# Reading an antibody interface on a bacterial thioredoxin-like domain

An arginine on one of the target's strands marks this site, with acidic side chains from both antibody chains gathered around it. The target is a thioredoxin-like fold domain-containing protein from bacteria, possibly just one domain of it, and the binder is an antibody Fv.

Target sequence: MRHKLEIYVADDCPTCTETVNLANIIVNRYANLDVDLINLNNPDTICPDNVFAVPTFIYNERIIFLGNPSLQELDAYFWETGDP

Starting design: VH: EVKLHQSGAELVNPGASVKISCKAPGYTFTTNLIEWVKQRPGHGLEWIGEISLRSGWTNYNEKFKDKATFTADTSSNTAYMQLSSLTSDDSAVYYCAKNNFIYWGQGTTVTVSS VL: DIELTQSPSSMYASLGERVTITCKASQDVRGLLNWFQQKPGKSPKTLIYHANRLNDGVPSRFSGSGSGQDYSLIISSLEFEDMGIYYCLQERRLPLTFGGGTKLELK

The two are predicted to dock like this:
Amino acid sequence: MRHKLEIYVADDCPTCTETVNLANIIVNRYANLDVDLINLNNPDTICPDNVFAVPTFIYNERIIFLGNPSLQELDAYFWETGDP
Amino acid sequence: EVKLHQSGAELVNPGASVKISCKAPGYTFTTNLIEWVKQRPGHGLEWIGEISLRSGWTNYNEKFKDKATFTADTSSNTAYMQLSSLTSDDSAVYYCAKNNFIYWGQGTTVTVSS
Amino acid sequence: DIELTQSPSSMYASLGERVTITCKASQDVRGLLNWFQQKPGKSPKTLIYHANRLNDGVPSRFSGSGSGQDYSLIISSLEFEDMGIYYCLQERRLPLTFGGGTKLELK
């Protein structure tokens, strides 16, 4: 079973271009993550009750970053948890 | 106003087990995690762990890994916590919470007789 | 584990006084910190989530601030109903951990 990373973005989000780039890096860096990039402006999308700003990073249903992390912060998070 | 409903108080013998329920409202929250918290007089609040109402995925605090077992019934929006091999240290109020602890249950008092 | 240290552990304050309660984390929690109020015999009530966002229905005299390892809960003008115990919680890393609490009593 793969761990899930959901990354919430929106159209009126100046930092979300960087978020898309981070998502691509994460996919290539962590083979055991199921990465979903979710745009809240998509009419088929329901915004989770705990997401109040974008970008927001949710790992296995738990928020791990509010705003964009650095690559070093991402690596440190996953090294410390021992997950993917 | 409490939005999560927990099962009632329990008085149990040492060595027994107890199962506490936590029911989320009938309407669907878009978040799925139920958190479990222990409160003893003079010991503050301790996180026991969590379960997803959608996937059943669990995370346990290592301190409680051999004490607590989480289950969930997704059709009824209900999470359960079973506490096993009860001792007096397990006498406490147990809370469930949801939505990054924005919503709390009313608490379930467990008293382990001496 | 991330340890949360609250200060003070207890205090007395007068009606209308500005009250500040602090929570120091042993590691950076990146704003994933909540504040709760608990009155005797009641469930905790969430006041502030994500460091500085006021929960629905919480009076505007409550506010939160801070970043990194250092966070504060502020009551701008104390009211009688604000007596109780205040806790912080970090949601940055498992296991989730609470502060030891701050008991607030009327002078």
């Amino acid at each position: 079973m793969r761990h899930k990373l959901e990354i919430y973005v929106a159209d009126d989000c100046p930092t979300c271009t960087e978020t898309v780039n981070l998502a691509n890096i994460i996919v290539n860096r962590y083979a055991n993550l199921d990465v979903d990039l979710i745009n809240l402006n998509n009419p088929d999308t329901i915004c989770p009750d705990n997401v109040f700003a974008v970008p927001t990073f949710i790992y296995n249903e738990r928020i791990i970053f509010l705003g964009n992390p650095s690559l070093q912060e991402l690596d440190a998070y996953f090294w410390e948890t021992g997950d993917p | 106003e409490v939005k999560l409903h927990q099962s009632g108080a329990e008085l149990v013998n040492p060595g027994a087990s107890v199962k506490i329920s936590c029911k989320a409202p009938g309407y669907t929250f878009t978040t799925n995690l139920i958190e479990w918290v222990k409160q003893r007089p003079g010991h503050g609040l301790e996180w026991i762990g969590e379960i997803s109402l959608r996937s059943g995925w669990t995370n346990y605090n290592e301190k409680f890994k051999d004490k607590a077992t989480f289950t969930a019934d997704t059709s009824s929006n209900t999470a359960y916590m079973q506490l096993s091999s009860l001792t007096s240290d397990d006498s406490a109020v147990y809370y469930c919470a949801k939505n990054n602890f924005i919503y709390w249950g009313q608490g379930t008092t467990v008293t382990v007789s001496s | 584990d991330i340890e949360l240290t609250q200060s003070p552990s207890s205090m007395y304050a007068s009606l209308g006084e500005r009250v500040t309660i602090t929570c120091k984390a042993s590691q950076d929690v990146r704003g994933l910190l909540n504040w709760f109020q608990q009155k005797p015999g009641k469930s905790p009530k969430t006041l502030i989530y994500h460091a500085n966002r006021l929960n629905d229905g919480v009076p505007s005299r409550f506010s939160g601030s801070g970043s990194g390892q250092d966070y504060s809960l502020i009551i701008s003008s104390l009211e009688f109903e604000d007596m109780g115990i205040y806790y912080c919680l970090q949601e940055r890393r498992l296991p989730l951990t609470f502060g030891g609490g701050t008991k607030l009593e009327l002078k």

Nothing here is measured in a lab: the structures are predicted, and every effect is judged from the computed interface.

H: and L: mark the antibody's heavy and light chains, each numbered sequentially, and residues without a prefix belong to the target, whose arginine is R62. Each round mutates the baseline, the best design so far, and is compared with it.

## The hydrophobic strand and the loop contacts

Q: Round 1 makes L:L32Q in CDR-L1. What happens?

A: The design ranks far worse, so the baseline stays. The leucine rests against I63, I64 and L66, whereas with glutamine the complex cannot be placed reliably. A polar amide probably suits this hydrophobic strand poorly.

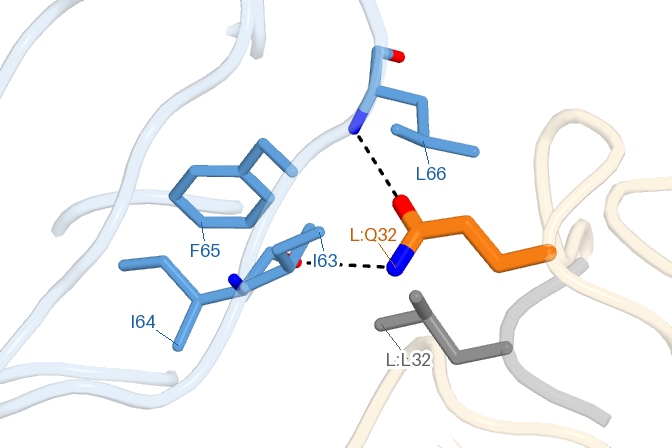
L:L32Q beside I63, I64, F65 and L66, with the old side chain in gray, the new one in orange and target residues in blue. Here and below, any dashes link polar atoms that lie close in one sampled model; the text goes by what most predictions agree on, which may be fewer bonds.

Q: How does H:W57R + H:N100S fare in round 2?

A: The modelled interface improves, and both mutations are kept. In CDR-H2, tryptophan lies against M1 and N60, while arginine retains only N60. In CDR-H3, serine gives up asparagine's hydrogen bond to N50, but neighbouring H:N99 gains one to the N50 backbone. These exchanges do not clearly explain the gain or assign it to either mutation.

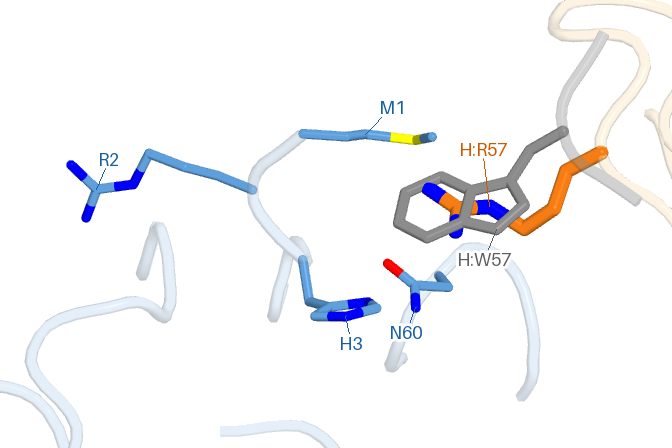
H:W57R near M1, R2, H3 and N60.

Q: Round 3 tries H:N99T in CDR-H3. What is the effect?

A: This is expected to be a stronger binder and becomes the baseline. Both side chains sit against D49 and N50, but threonine trades the hydrogen bond with the N50 backbone for one with D49. Its short, branched shape may present a hydroxyl well to this polar loop.

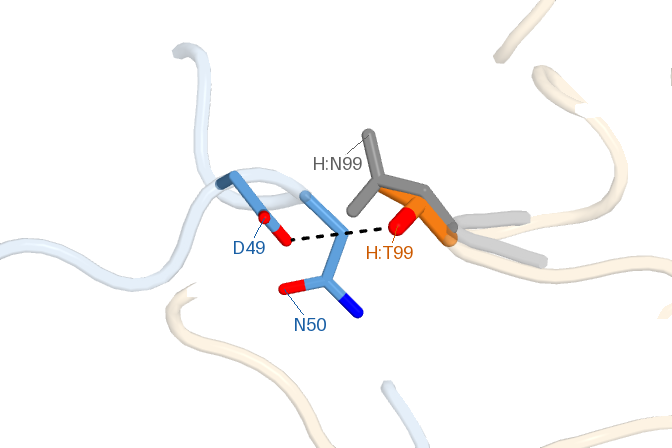
H:N99T with D49 and N50.

## CDR-H1, CDR-L1 and their surroundings

Q: What follows from H:L33E + L:G31F in round 4?

A: The design ranks worse and is dropped. H:L33, in CDR-H1, leans on E61 and R62; glutamate loses R62 and brings its negative charge close to E61. L:31 only grazes L66 as either glycine or phenylalanine. Repulsion at H:33 is the likelier cause, though the pairing leaves that unproven.

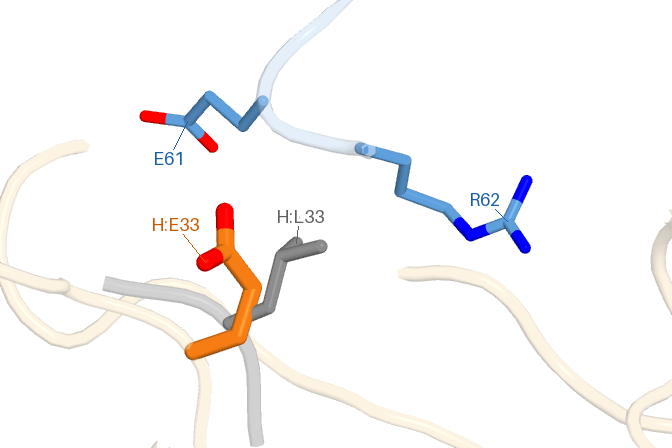
H:L33E next to E61 and R62.

Q: Round 5 changes the adjacent position with H:N32S. How does it compare?

A: It ranks about the same, and asparagine stays. Serine forms a hydrogen bond to E61, which asparagine hardly reaches in this baseline. An added hydrogen bond need not help, perhaps because polar groups must give up water to make it.

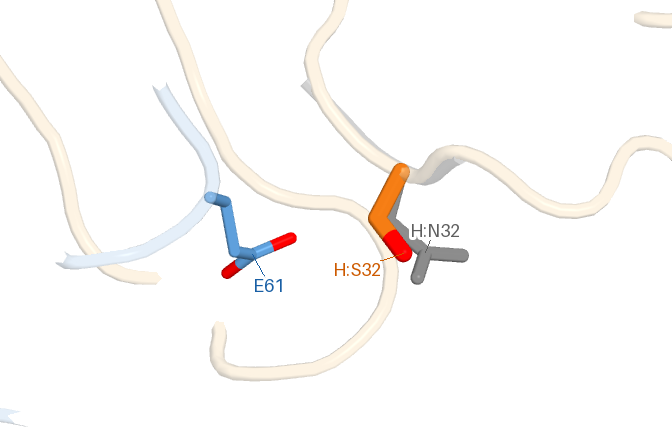
H:N32S beside E61.

Q: What does L:R30I do in round 6?

A: The modelled interface deteriorates, so arginine is retained. From CDR-L1 it lies along F65 and the helix residue E73, forms a salt bridge with E73, and hydrogen-bonds to the backbone of L66 and N68. Isoleucine preserves only the F65 contact, suggesting that the long, charged side chain supplies more than hydrophobic bulk.

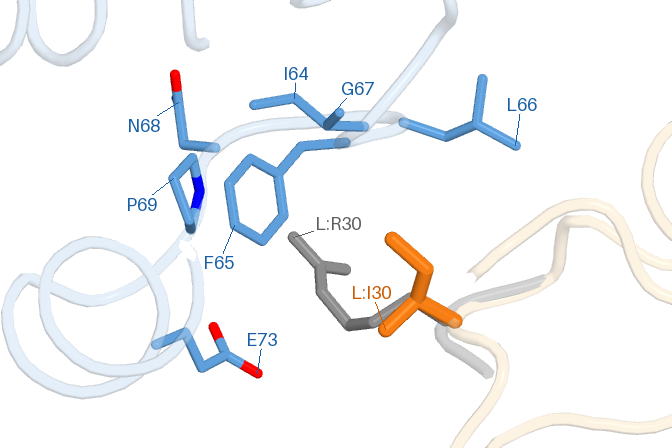
L:R30I among F65, L66, N68 and E73.

Q: In round 7, what comes of H:T31S?

A: The ranking is essentially unchanged, and the baseline holds. Threonine nestles against P48, D49 and N50 and hydrogen-bonds to D49. Serine loses that packing but bonds to D49 through both side chain and backbone, which may make up for the missing methyl group.

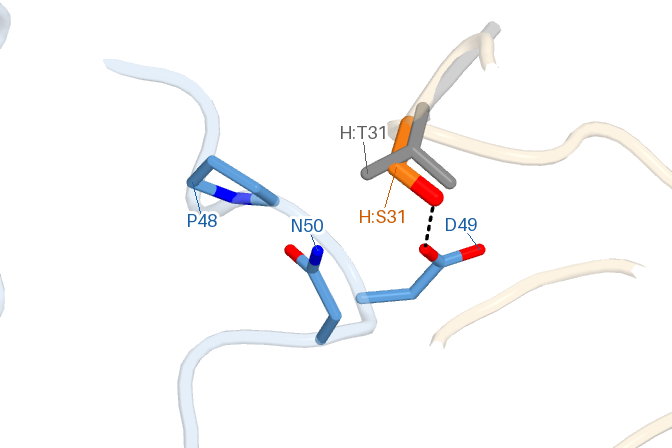
H:T31S by P48, D49 and N50.

Q: Round 8 combines H:F29L + H:T99N. What is the result?

A: A weaker binder is expected, and neither mutation is kept. H:29 only skims D49 either way. Asparagine at H:99 swaps the D49 hydrogen bond for one to the N50 backbone. H:S100 gains a bond to N50, but H:T30 loses its bond to the C47 backbone and H:T31 leaves P48. Since this undoes round 3, the loss of threonine is the probable cause.

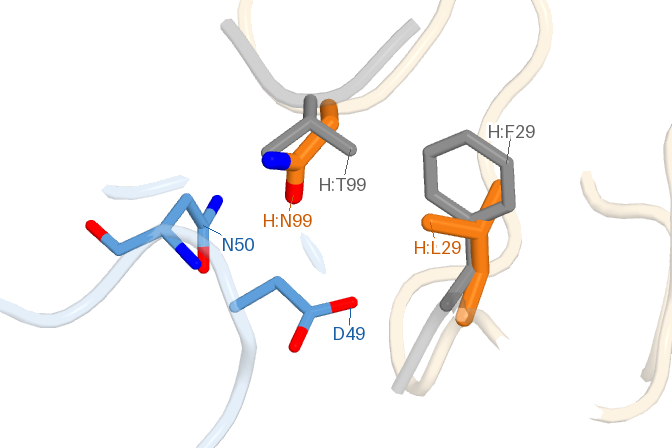
H:T99N and H:F29L with D49 and N50.

Q: Where does L:G31L + L:Y49E leave the design in round 9?

A: It ranks better, and both mutations enter the baseline. Leucine, like glycine, scarcely meets L66, and glutamate at framework position L:49 rests on F52 as tyrosine does. The contacts shift in the heavy chain instead: H:S100 and H:Y103 gain hydrogen bonds to N50 and D49 respectively, and H:I102 settles against N50, while H:T30 loses bonds to C47 and D49 and H:T31 stops packing on D49. The Fv may sit slightly differently, but neither mutation can be credited alone.

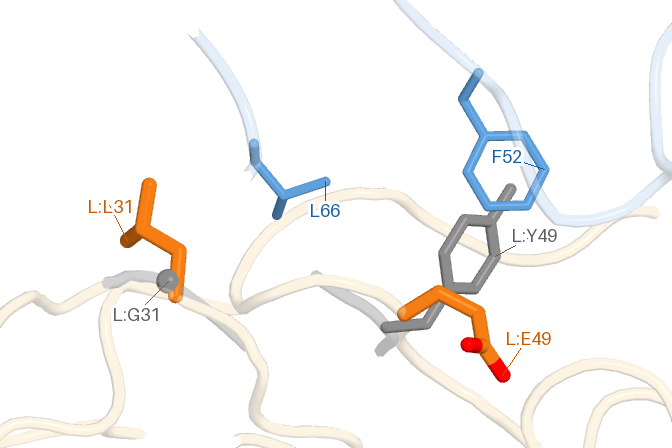
L:Y49E and L:G31L near F52 and L66.

## The charged residues of the site

Q: Round 10 introduces H:S55D + L:L96I. How does the pair do?

A: The modelled interface holds level, and the pair is not adopted. In CDR-H2, aspartate puts a like charge near E61, which serine only brushes. In CDR-L3, isoleucine largely loses leucine's contact with R62. H:L33 also leaves R62, while H:R54 gains contact with E61, possibly offsetting these drawbacks.

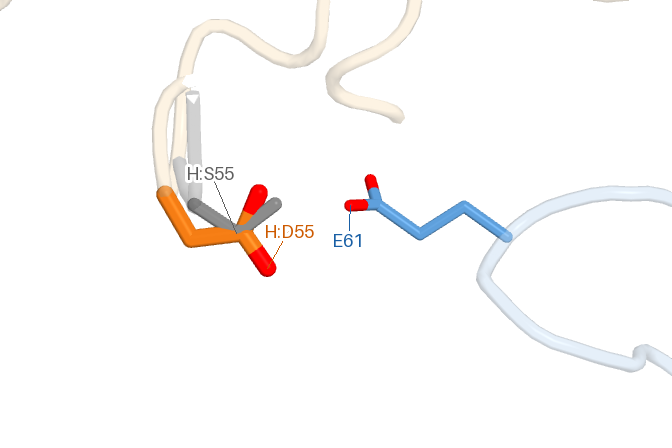
H:S55D beside E61.

Q: What about H:S52A + L:R93D in round 11?

A: The design is expected to be a much weaker binder and is discarded. Alanine removes the CDR-H2 serine's hydrogen bond to E61. In CDR-L3, arginine's packing and salt bridge with E80 vanish, and aspartate finds no stable partner. Reversing a charge opposite an acid is plausibly costly, but both losses may contribute.

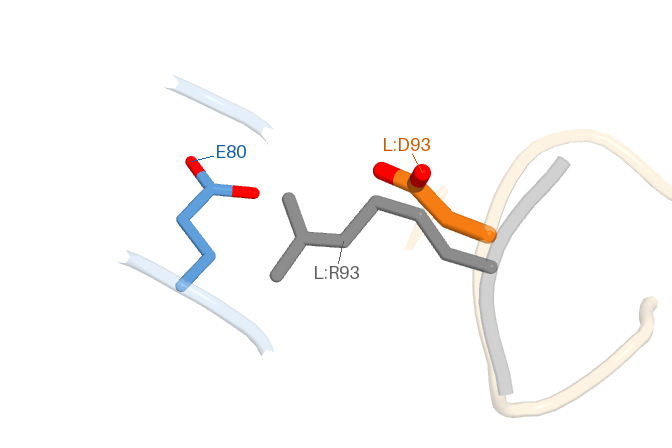
L:R93D with E80.

Q: Round 12 applies H:F29S + H:E50D. What happens to the ranking?

A: The design ranks better and takes over as the baseline. H:29 makes no lasting target contact before or after, and H:50, in CDR-H2, forms a salt bridge with R62 as either acid. The contacts leave the gain unexplained; a better fit of the shorter acid or a change in CDR-H1 shape could each be responsible.

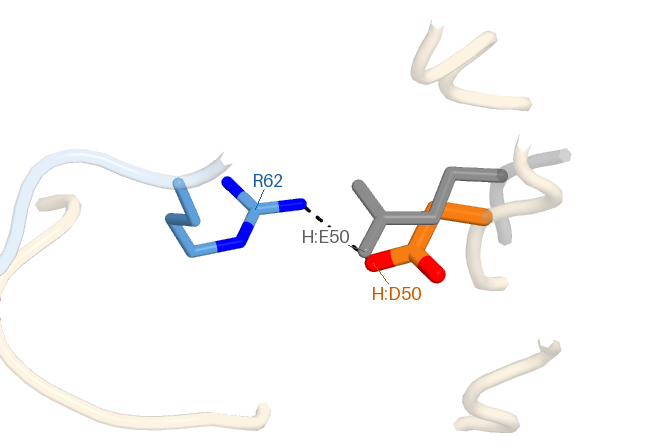
H:E50D facing R62.

## The first CDRs and the arginine's partners

Q: How does H:T31I + L:L32P turn out in round 13?

A: The modelled interface deteriorates, leaving the baseline in place. Isoleucine extends threonine's P48 contact to I58 and E61, and H:R54 gains a salt bridge with E6. Proline, however, loses leucine's hold on I64 and barely reaches L66. In light of round 1, that loss probably outweighs the gains, and proline may also constrain the loop.

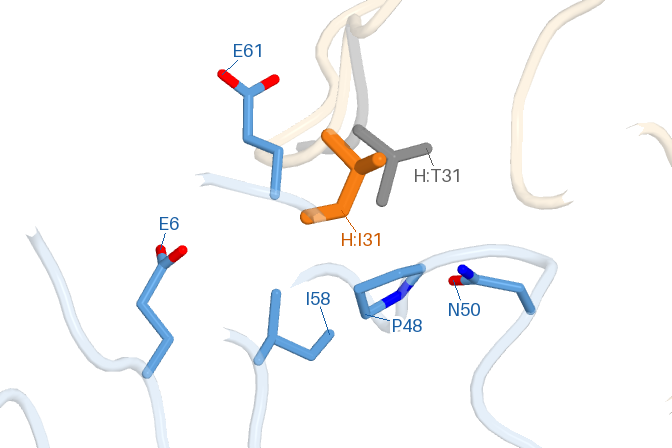
H:T31I among E6, P48, N50, I58 and E61.

Q: Round 14 tests H:E35D + L:L31Y. What is the outcome?

A: Predicted binding is about the same, so neither is carried forward. The shorter acid in CDR-H1 keeps its salt bridge with R62, and tyrosine stays as marginal to L66 as leucine. L:R92 picks up Y77 while L:L94 loses R62. Preserving the charge may matter more at H:35 than preserving the length.

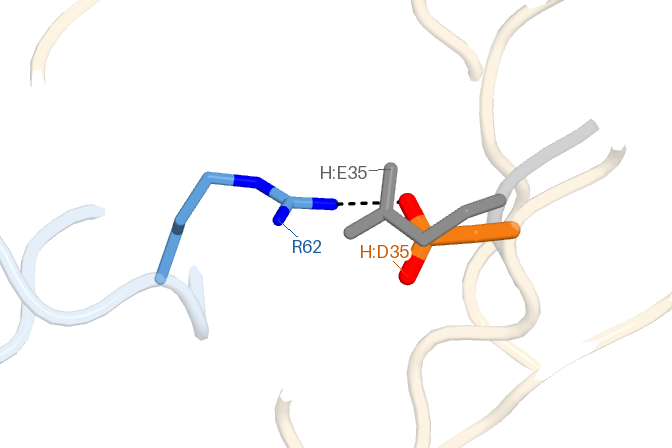
H:E35D facing R62.

Q: What does H:L33F bring in round 15?

A: It ranks worse, and leucine remains. Phenylalanine touches E61 but loses R62, and L:L96 loses R62 as well, although H:S55 gains a hydrogen bond to E61. The rigid ring may crowd the space around the arginine. Together with round 4, this suggests a preference for a medium aliphatic side chain.

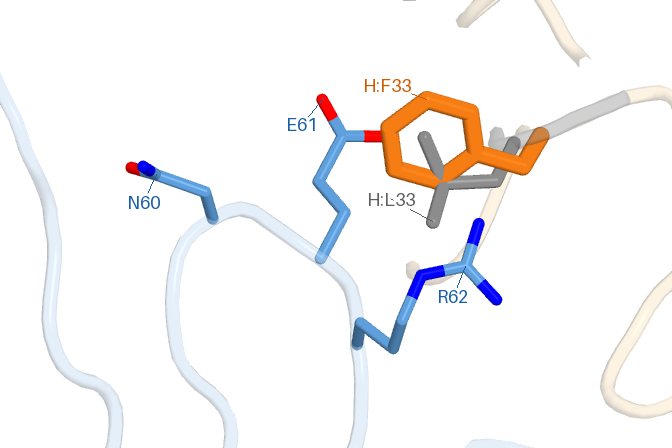
H:L33F near N60, E61 and R62.

Q: Round 16 pairs H:D50Q + L:L31I. How does it fare?

A: The expectation is a weaker binder, and the baseline stands. Neutral glutamine barely meets R62, and the salt bridges from H:E35 and L:E91 disappear along with aspartate's own, as does the L:L96 contact. L:E91 gains a backbone hydrogen bond to R62, and isoleucine reaches L66 more fully than leucine. Disruption of the acidic cluster is the likely cost, though it is not tested alone.

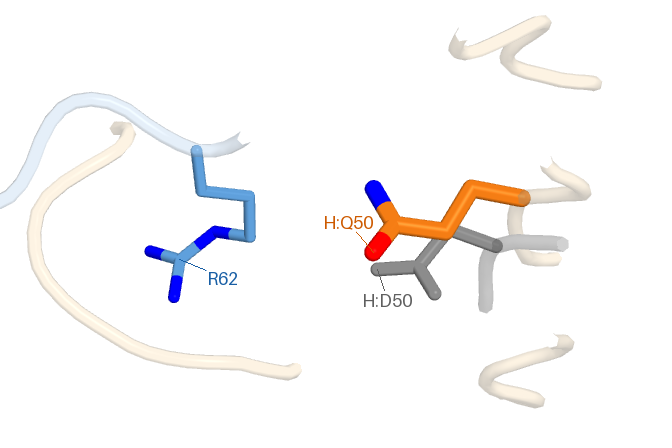
H:D50Q beside R62.

Q: What results from L:L32G + L:R53L in round 17?

A: The modelled interface deteriorates sharply, and both mutations are set aside. Glycine has no side chain to replace leucine against I64 and L66. In CDR-L2, leucine rests on F52 just as arginine does. The evidence points toward L:32, consistent with rounds 1 and 13, although losing the L:53 charge could also matter.

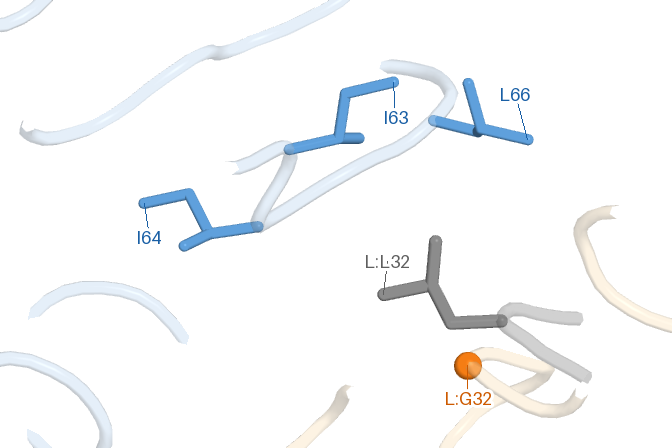
L:L32G by I63, I64 and L66.

## The whole interface

The best design comes from round 12 and carries H:F29S + H:E50D + H:W57R + H:N99T + H:N100S + L:G31L + L:Y49E. It ranks far better than the start, and its interface is predicted with confidence.

Final design: VH: EVKLHQSGAELVNPGASVKISCKAPGYTSTTNLIEWVKQRPGHGLEWIGDISLRSGRTNYNEKFKDKATFTADTSSNTAYMQLSSLTSDDSAVYYCAKTSFIYWGQGTTVTVSS VL: DIELTQSPSSMYASLGERVTITCKASQDVRLLLNWFQQKPGKSPKTLIEHANRLNDGVPSRFSGSGSGQDYSLIISSLEFEDMGIYYCLQERRLPLTFGGGTKLELK

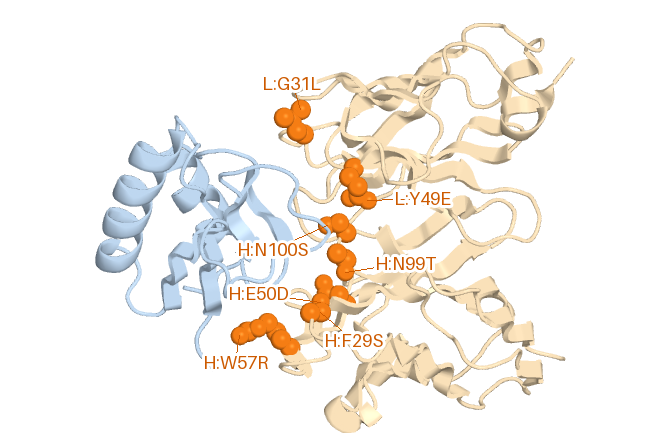
The final complex, with the target in pale blue, the binder in pale orange and side chains that differ from the start as orange spheres.

Around R62, the predictions favor acids at H:35, H:50 and L:91, flanked by leucine at H:33. Against I64 and L66 they favor leucine at L:32. Arginines at L:30 and L:93 complement E73 and E80, while a small hydroxyl side chain at H:52 serves E61 and threonine at H:99 suits the D49 and N50 loop. H:31 and H:32 tolerate serine.

The predictions argue against glutamine at L:32, isoleucine at L:30 and phenylalanine at H:33. With less certainty, because these mutations come in pairs, they also disfavor glycine or proline at L:32, a neutral residue at H:50, an acid at H:33 or L:93, and losing the hydroxyl at H:52.